Client: The site includes a methionine on one of the target's strands. What surrounds it?

Consultant: Valines and a leucine, bordered by glutamines, arginines and a glutamate. The target is an OmpR/PhoB-type domain-containing protein from Pseudomonas. The structures and effects we discuss come from a model, so they are plausible predictions that no experiment has verified.

Client: Here is the target: MVKPFQFEELEARLNALLRRSSGFIQSTITAGPLLLDLNRKHAALGEQPLALTAYEYRILEYLMLHHQQVVPKERLMEQLYPDDDERDPNVIEVLVGRLRRKLDSSVAFKPIETVRGMGYLFNERCT

And the starting nanobody: DVQLVESGGGLVQPGGSLRLSCAASESTLSDYTMAWYRQGPGEQRELVAVINIDGYTYYADSVKGRFTISRDNAKNMVYLLMSNLRPEDTAVYYCNRILYEPWGQGTQVTVSS

Computed backbone of the complex, before any changes:
């Protein structure tokens, strides 16, 4: 007689597998010297912490999660200000400019590209 | 070193349609965000349409509603369907990975009566 398998244990194992397949376990994203800590909402270049504002961090996180894909300014607006129809779209250009200046560590690492007329591109692979 | 070949250009009357094709023999185009660009006489090359890896598409304002970028991953092809063509659409059209430096020969589109 085969010992019955507890349903609660099977259900717990299935839920853990679903969470891992959906990426719930991921806690960091890296691109070259850049590291994001998704749990703490912090960023660092090499060993040096970056002093990002909350909106600058959210832009960086979104661009890195969509690395190698064009992200229009309007999509960034929706992520940062989802119910704010009155906000000036130029705020995204200002925030990206500030973020770029904080990320500019060398000529070889300038990961955020402007795609003229379309939006922005995080032009590094993230892992 | 350029493995992309653009085709489908030609002479067309205003209001007409053309379908441009972009083929690759050695690269898997579905791995990249792909774009169509164009360069008119004496102009800088400008971005016309983008298809992201996830399939979302974006267009320059000058072509929105008239042009459609698409891809067929099984055939490893990217397309640009151009409709309601205008004389200002006259240009050499290029297909490429977004922000990638090497360019192909392009395909000439001429819109004239």
């Amino acid at each position: 007689m085969v010992k019955p398998f507890q349903f609660e244990e099977l259900e717990a194992r299935l839920n853990a597998l679903l969470r891992r397949s959906s990426g719930f376990i991921q806690s960091t994203i890296t691109a070259g010297p850049l590291l994001l800590d998704l749990n703490r909402k912090h960023a660092a270049l090499g060993e040096q912490p970056l002093a990002l504002t909350a909106y600058e961090y959210r832009i960086l996180e979104y661009l890195m999660l969509h690395h190698q894909q064009v992200v229009p300014k309007e999509r960034l607006m929706e992520q940062l200000y989802p119910d704010d129809d009155e906000r000036d779209p130029n705020v995204i250009e200002v925030l990206v400019g500030r973020l770029r200046r904080k990320l500019d560590s060398s000529v070889a690492f300038k990961p955020i590209e402007t795609v003229r007329g379309m939006g922005y591109l995080f032009n590094e692979r993230c892992t | 070193d350029v493995q992309l070949v653009e085709s489908g250009g030609g002479l067309v009357q205003p209001g007409g349609s053309l379908r441009l094709s972009c083929a690759a023999s050695e690269s898997t185009l579905s791995d990249y965000t792909m774009a169509w660009y164009r360069q008119g006489p004496g102009e800088q090359r400008e971005l016309v349409a983008v298809i992201n890896i996830d399939g979302y598409t974006y267009y320059a304002d000058s072509v929105k509603g008239r042009f459609t970028i698409s891809r067929d991953n099984a055939k490893n092809m990217v397309y640009l369907l151009m409709s309601n063509l205008r004389p200002e659409d006259t240009a050499v059209y290029y297909c490429n990975r977004i922000l990638y430096e090497p360019w192909g020969q392009g395909t000439q589109v001429t819109v004239s009566s």

I number each chain sequentially, without an antibody scheme. Mutations are always in the nanobody, and each design builds on the best so far, the parent. What about Y59L+I98M?

Consultant: Tyr59 in CDR2 grazes the target's Met118, and Ile98 in CDR3 rests on its Val70 and Leu121. Predicted affinity is far lower, with no reliable pose. Flexible methionine may fit that patch less well than branched isoleucine, though either mutation could be responsible.

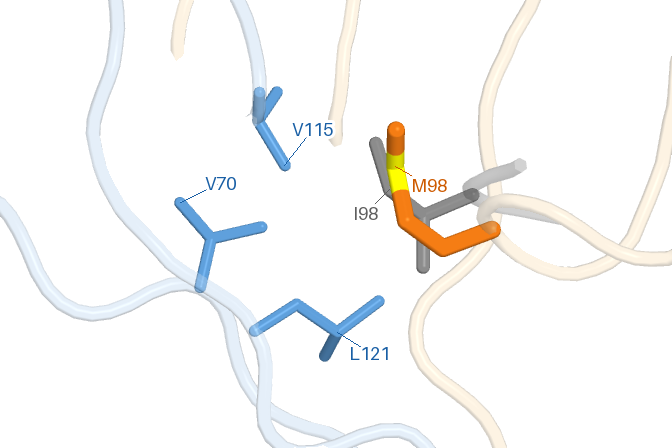
I98M near the target's Val70, Val115 and Leu121, with the old side chain gray, the new one orange and target residues blue. Each close-up shows one of several predicted models, with close polar atoms joined by dashes; some don't hold up in repeat predictions, and the text doesn't count them.

Client: And Y32F+I98L?

Consultant: Tyr32 in CDR1 just brushes the target's Arg125, while Ile98 meets Val70 and Leu121. The pair is expected to reduce affinity sharply, and the model cannot place the nanobody with confidence. Both changes are conservative, so a hydroxyl or the exact branching may matter.

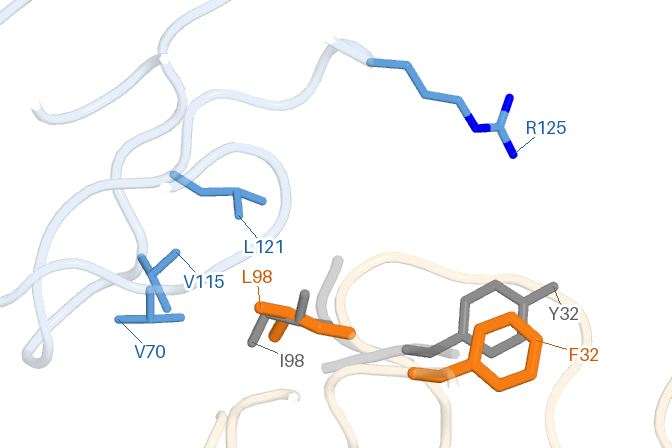
Y32F+I98L beside the target's Val70, Leu121 and Arg125.

Client: What does Y56L+Y58D do?

Consultant: In CDR2, Tyr56 lies against the target's Arg75, and Tyr58 covers Pro72 and hydrogen-bonds to Arg75. Predicted affinity is much lower, with no dependable pose. Aspartate might pair with arginine, but it probably cannot replace a ring against proline.

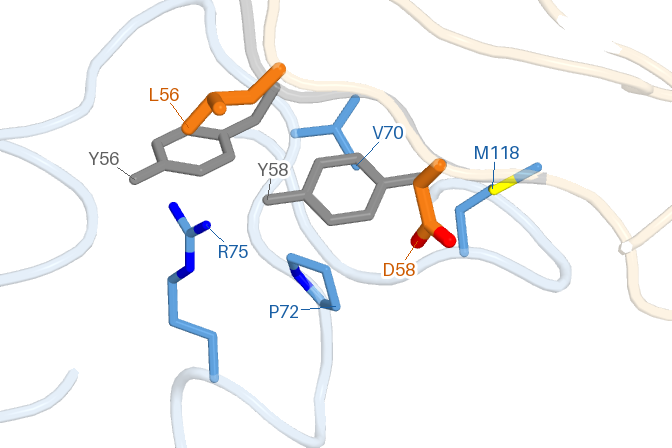
Y56L+Y58D with the target's Pro72 and Arg75.

Client: How about I98L+L99I?

Consultant: Ile98 touches the target's Val70 and Leu121, and Leu99 its Glu113 and Leu121. Swapping them is expected to reduce affinity greatly, leaving the placement uncertain. The composition is identical, which suggests that shape matters in CDR3.

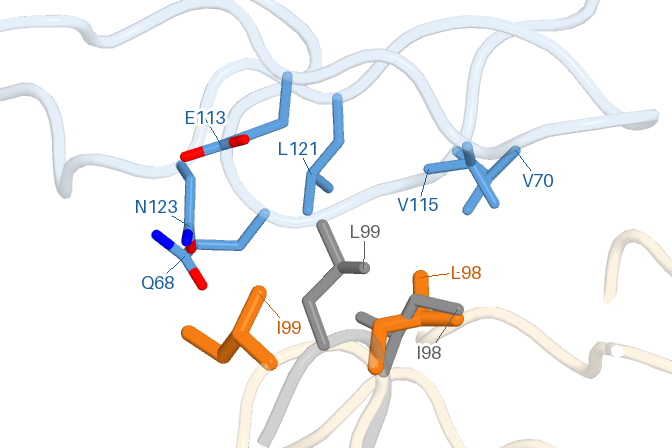
I98L+L99I near the target's Val70, Glu113 and Leu121.

Client: Y56S+I98H?

Consultant: These replace the tyrosine against the target's Arg75 and the isoleucine on Val70 and Leu121. Predicted affinity is far lower, and no convincing complex forms. Polar histidine may suit those greasy neighbours poorly, and serine has little reach.

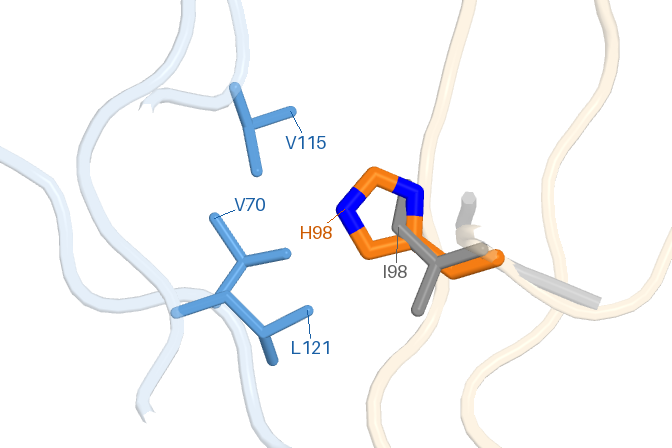
I98H facing the target's Val70, Val115 and Leu121.

Client: What about T33V alone?

Consultant: Thr33 in CDR1 hydrogen-bonds to the backbone of the target's Gln68. The mutation is expected to reduce affinity steeply, with no trustworthy pose. Valine has a similar shape but no hydroxyl, so this parent probably relies on that bond.

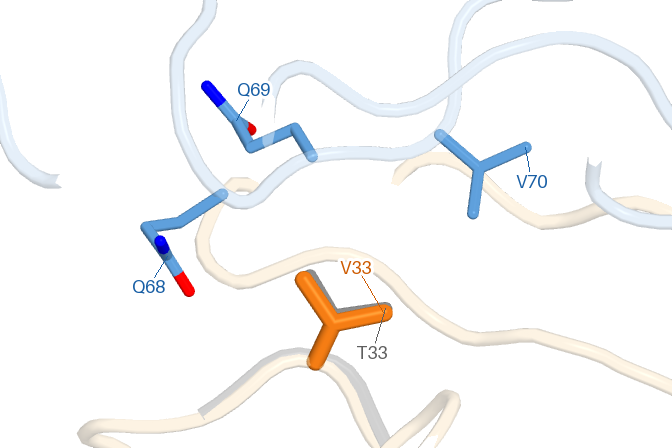
T33V beside the target's Gln68, Gln69 and Val70.

Client: And V50G+N52L?

Consultant: In CDR2, Val50 contacts the target's Val70 and Met118. Asn52 lies against Gln69 and Val70 and hydrogen-bonds to the Val70 backbone. Predicted affinity is much lower, and the pose is unresolved. Glycine gives up packing and leucine cannot form a side-chain hydrogen bond; either loss could explain it.

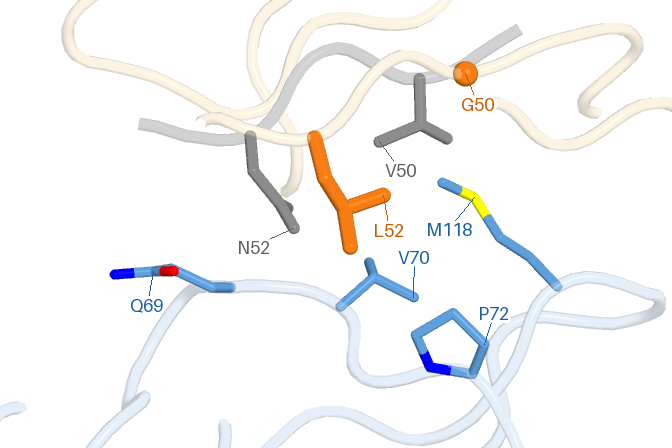
V50G+N52L with the target's Gln69, Val70 and Met118.

Client: How does D54R+Y58F fare?

Consultant: Asp54 in CDR2 touches the target's Gln69 and bonds to it through a backbone hydrogen bond, while Tyr58 meets Pro72 and Arg75. Together the mutations are expected to reduce affinity severely, with no clear placement. The charge reversal, the missing hydroxyl or both could be involved.

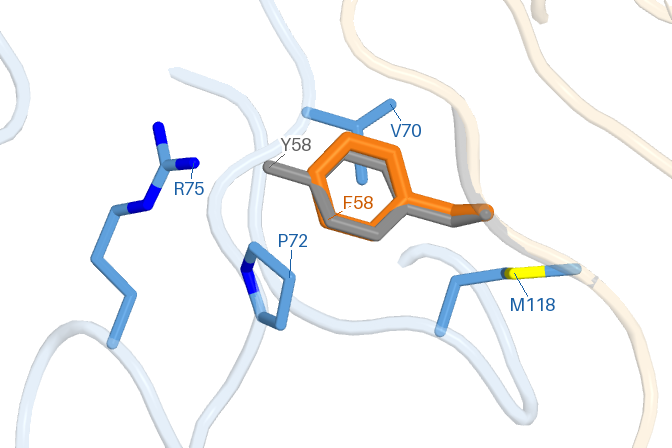
Y58F near the target's Val70, Pro72, Arg75 and Met118.

Client: Y56Q+I98Y?

Consultant: Tyr56 leans on the target's Arg75, and Ile98 on Val70 and Leu121. Predicted affinity is far lower, without a credible pose. A tyrosine ring may be too bulky for the space that isoleucine fills.

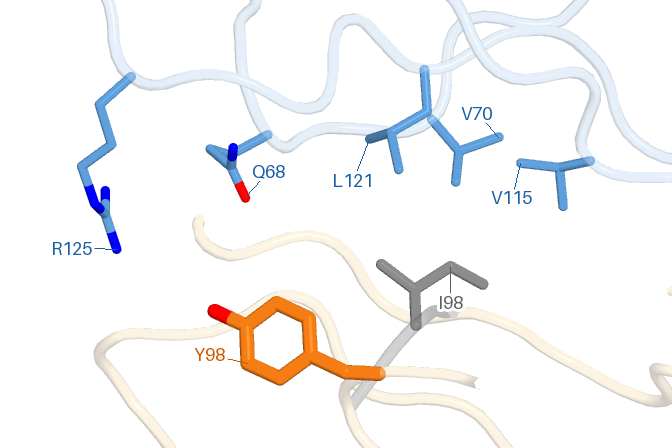
I98Y among the target's Gln68, Val70 and Leu121.

Client: What if both become leucine, Y56L+I98L?

Consultant: The same target contacts are at stake: Arg75, Val70 and Leu121. A large drop in affinity is expected, and the model settles on no pose. I98L recurs in designs that fare badly, which casts suspicion on it, but it always has a partner.

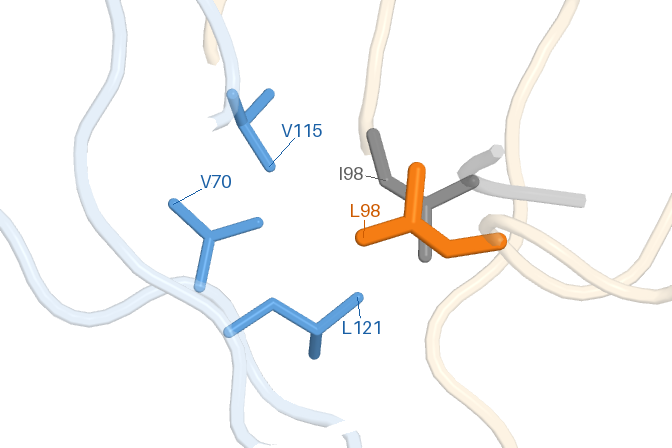
I98L against the target's Val70, Val115 and Leu121.

Client: And Y56R?

Consultant: It replaces the ring that lies against the target's Arg75. Predicted affinity is higher, and this design becomes the parent. Arg56 sits close to Arg75, although like charges normally repel, so the contacts do not explain the gain.

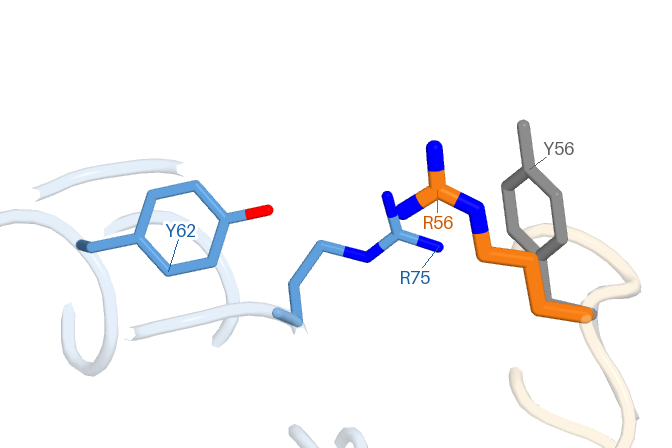
Y56R with the target's Tyr62 and Arg75.

Client: What does T33V do in this parent?

Consultant: Thr33 still bonds to the backbone of the target's Gln68. Again the mutation is expected to reduce affinity greatly, with no reliable pose. The hydroxyl seems to matter in this setting too.

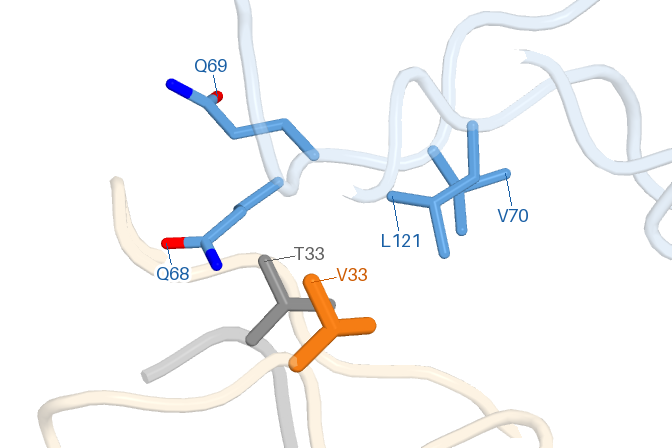
T33V near the target's Gln68, Val70 and Leu121.

Client: V50P+I98T?

Consultant: Both original residues touch the target's Val70, with Val50 also reaching Met118 and Ile98 reaching Leu121. Predicted affinity is much lower, and the placement is uncertain. Proline may distort the nanobody's strand, while threonine offers less hydrophobic surface.

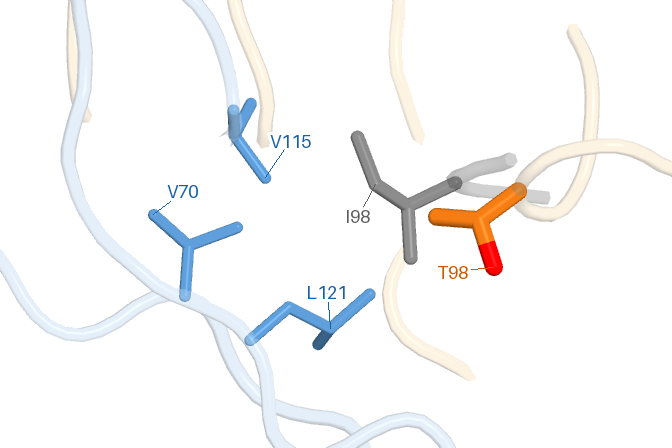
I98T beside the target's Val70, Val115 and Leu121.

Client: How about I53P?

Consultant: Ile53 in CDR2 rests on the target's Gln69. Proline there is expected to reduce affinity sharply, and no convincing pose emerges. It restricts the backbone and removes an amide hydrogen, which may upset the loop's fit.

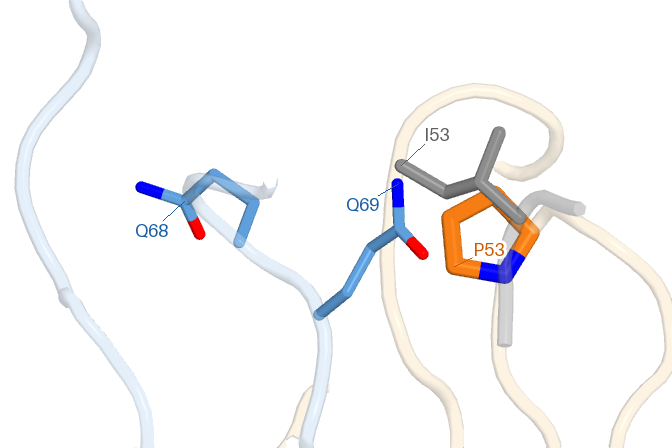
I53P next to the target's Gln68 and Gln69.

Client: And D54A+L99I?

Consultant: Asp54 has its backbone hydrogen bond with the target's Gln69, and Leu99 contacts Glu113 and Leu121. Predicted affinity is far lower, with no dependable complex. Aspartate may help shape CDR2, or isoleucine's branching may fit badly in CDR3.

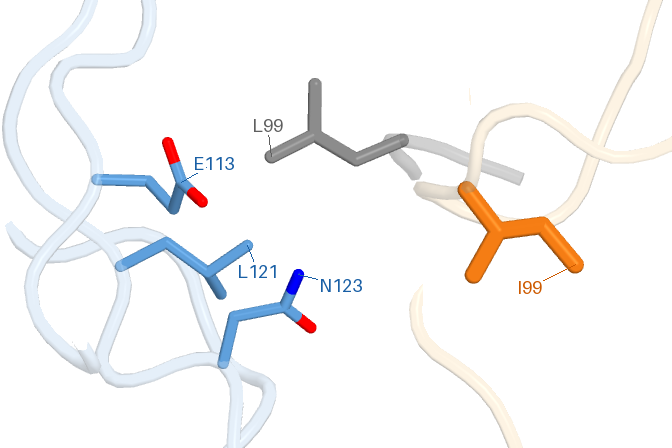
L99I near the target's Glu113, Leu121 and Asn123.

Client: What about D31L+Y58F?

Consultant: Asp31 in CDR1 has no lasting contact with the target. Tyr58 sits on the target's Pro72, with no hydrogen bond to Arg75 in this parent. The pair is expected to enhance affinity, and both mutations carry forward.

The pose shifts, and Phe58 spreads across the target's Val70, Pro72 and Met118, while the nanobody's Val50 leaves Val70. Leu31 makes no steady contact. A nonpolar ring plausibly suits that patch, though its effect is not isolated. The earlier Y58F design differed in including D54R and having an Arg75 bond to lose.

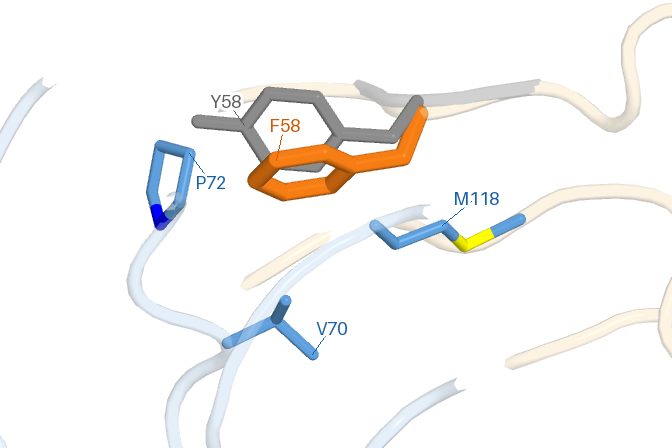
Y58F over the target's Val70, Pro72 and Met118.

Client: F58T+Y59E?

Consultant: Phe58 spans the target's Val70, Pro72 and Met118, which Tyr59 only skims. Predicted affinity is much lower. Thr58 reaches just Met118, Glu59 still only grazes it, and the nanobody's Val50 regains Val70. Losing the ring's coverage is the likely cost, although the added charge may contribute.

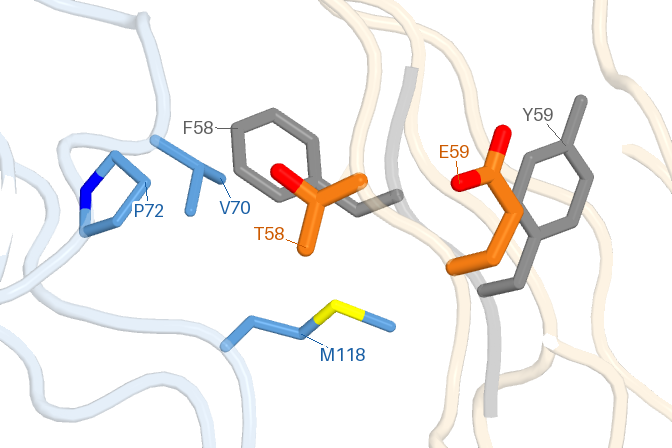
F58T+Y59E with the target's Val70, Pro72 and Met118.

Client: What happens with the reversion R56Y?

Consultant: Arg56 is near the positive charge of the target's Arg75. Restoring tyrosine is expected to reduce affinity, so arginine stays. The pose moves, and Tyr56 hardly reaches Arg75. This agrees with the earlier preference for arginine, but the reason remains unclear.

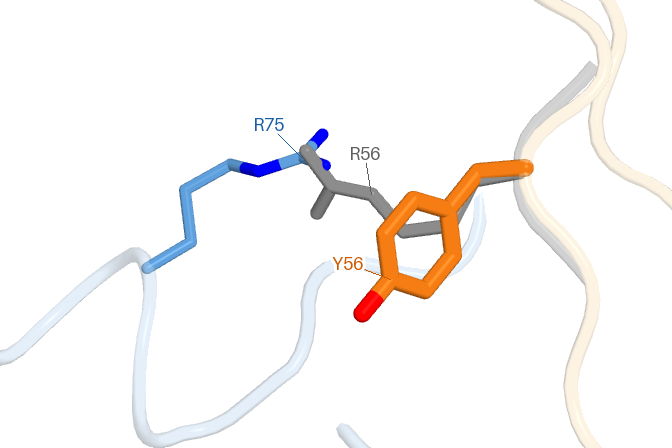
R56Y beside the target's Arg75.

Client: And T33V+L99N?

Consultant: Thr33 bonds to the backbone of the target's Gln68, and Leu99 lies against Glu113 and Leu121. Predicted affinity is higher, making this the new parent.

The pose shifts. Asn99 touches and hydrogen-bonds to the target's Glu113, while Val33 nestles against Gln68 and Leu121 and keeps a backbone hydrogen bond with Gln68. Leu31 now contacts the target's Arg125, with a backbone hydrogen bond too, and Tyr32 gains Gln68. Asp54 loses its bond to Gln69.

An amide plausibly suits glutamate better than leucine does, and the new pose may let valine's packing make up for the hydroxyl. Since T33V alone fared badly in earlier parents, it seems to depend on context. Neither mutation can take sole credit.

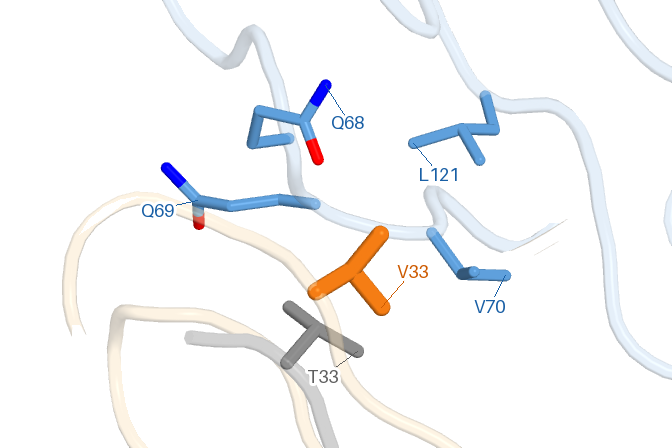
T33V among the target's Gln68, Val70 and Leu121.

Client: Which design is best overall?

Consultant: That one, carrying D31L+T33V+Y56R+Y58F+L99N. Its predicted affinity is far higher than the starting nanobody's, and its interface is modelled with confidence.

Its sequence is: DVQLVESGGGLVQPGGSLRLSCAASESTLSLYVMAWYRQGPGEQRELVAVINIDGRTFYADSVKGRFTISRDNAKNMVYLLMSNLRPEDTAVYYCNRINYEPWGQGTQVTVSS

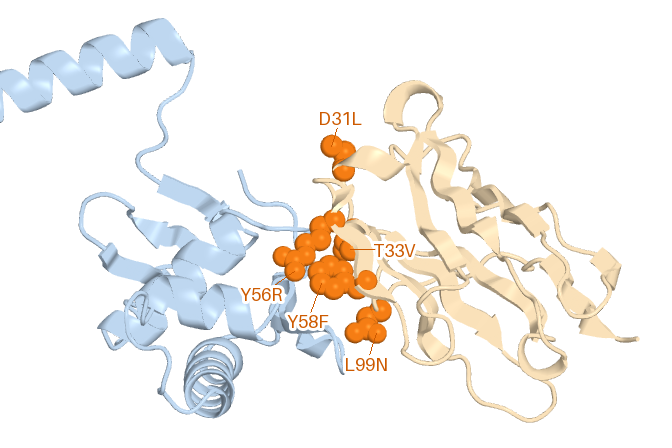
The final complex, with the target pale blue, the nanobody pale orange and the side chains changed from the start as orange spheres.

Client: So what does this target want from a binder?

Consultant: The predictions favor nonpolar cover for its hydrophobic centre. The nanobody's Phe58 spans the target's Val70, Pro72 and Met118, with framework Leu47 and Val50 also on Met118. Ile98 and Val33 cover the target's Leu121.

Around that centre, they favor hydrogen bonds: Asn52 to the target's Val70 backbone and Asn99 to its Glu113. Backbone bonds also link Val33 and Ile53 with the target's Gln68, Leu31 with its Arg125, and Ile98 with its Asn123. Arginine is preferred over tyrosine at nanobody position 56, where it ends up against the target's Pro72.

They argue against proline at 53, small polar residues at 58, and T33V without the accompanying changes. Keeping Val50, Asn52, Asp54 and Ile98 also looks prudent: every design replacing one has far lower predicted affinity, although each of those designs carries a second mutation.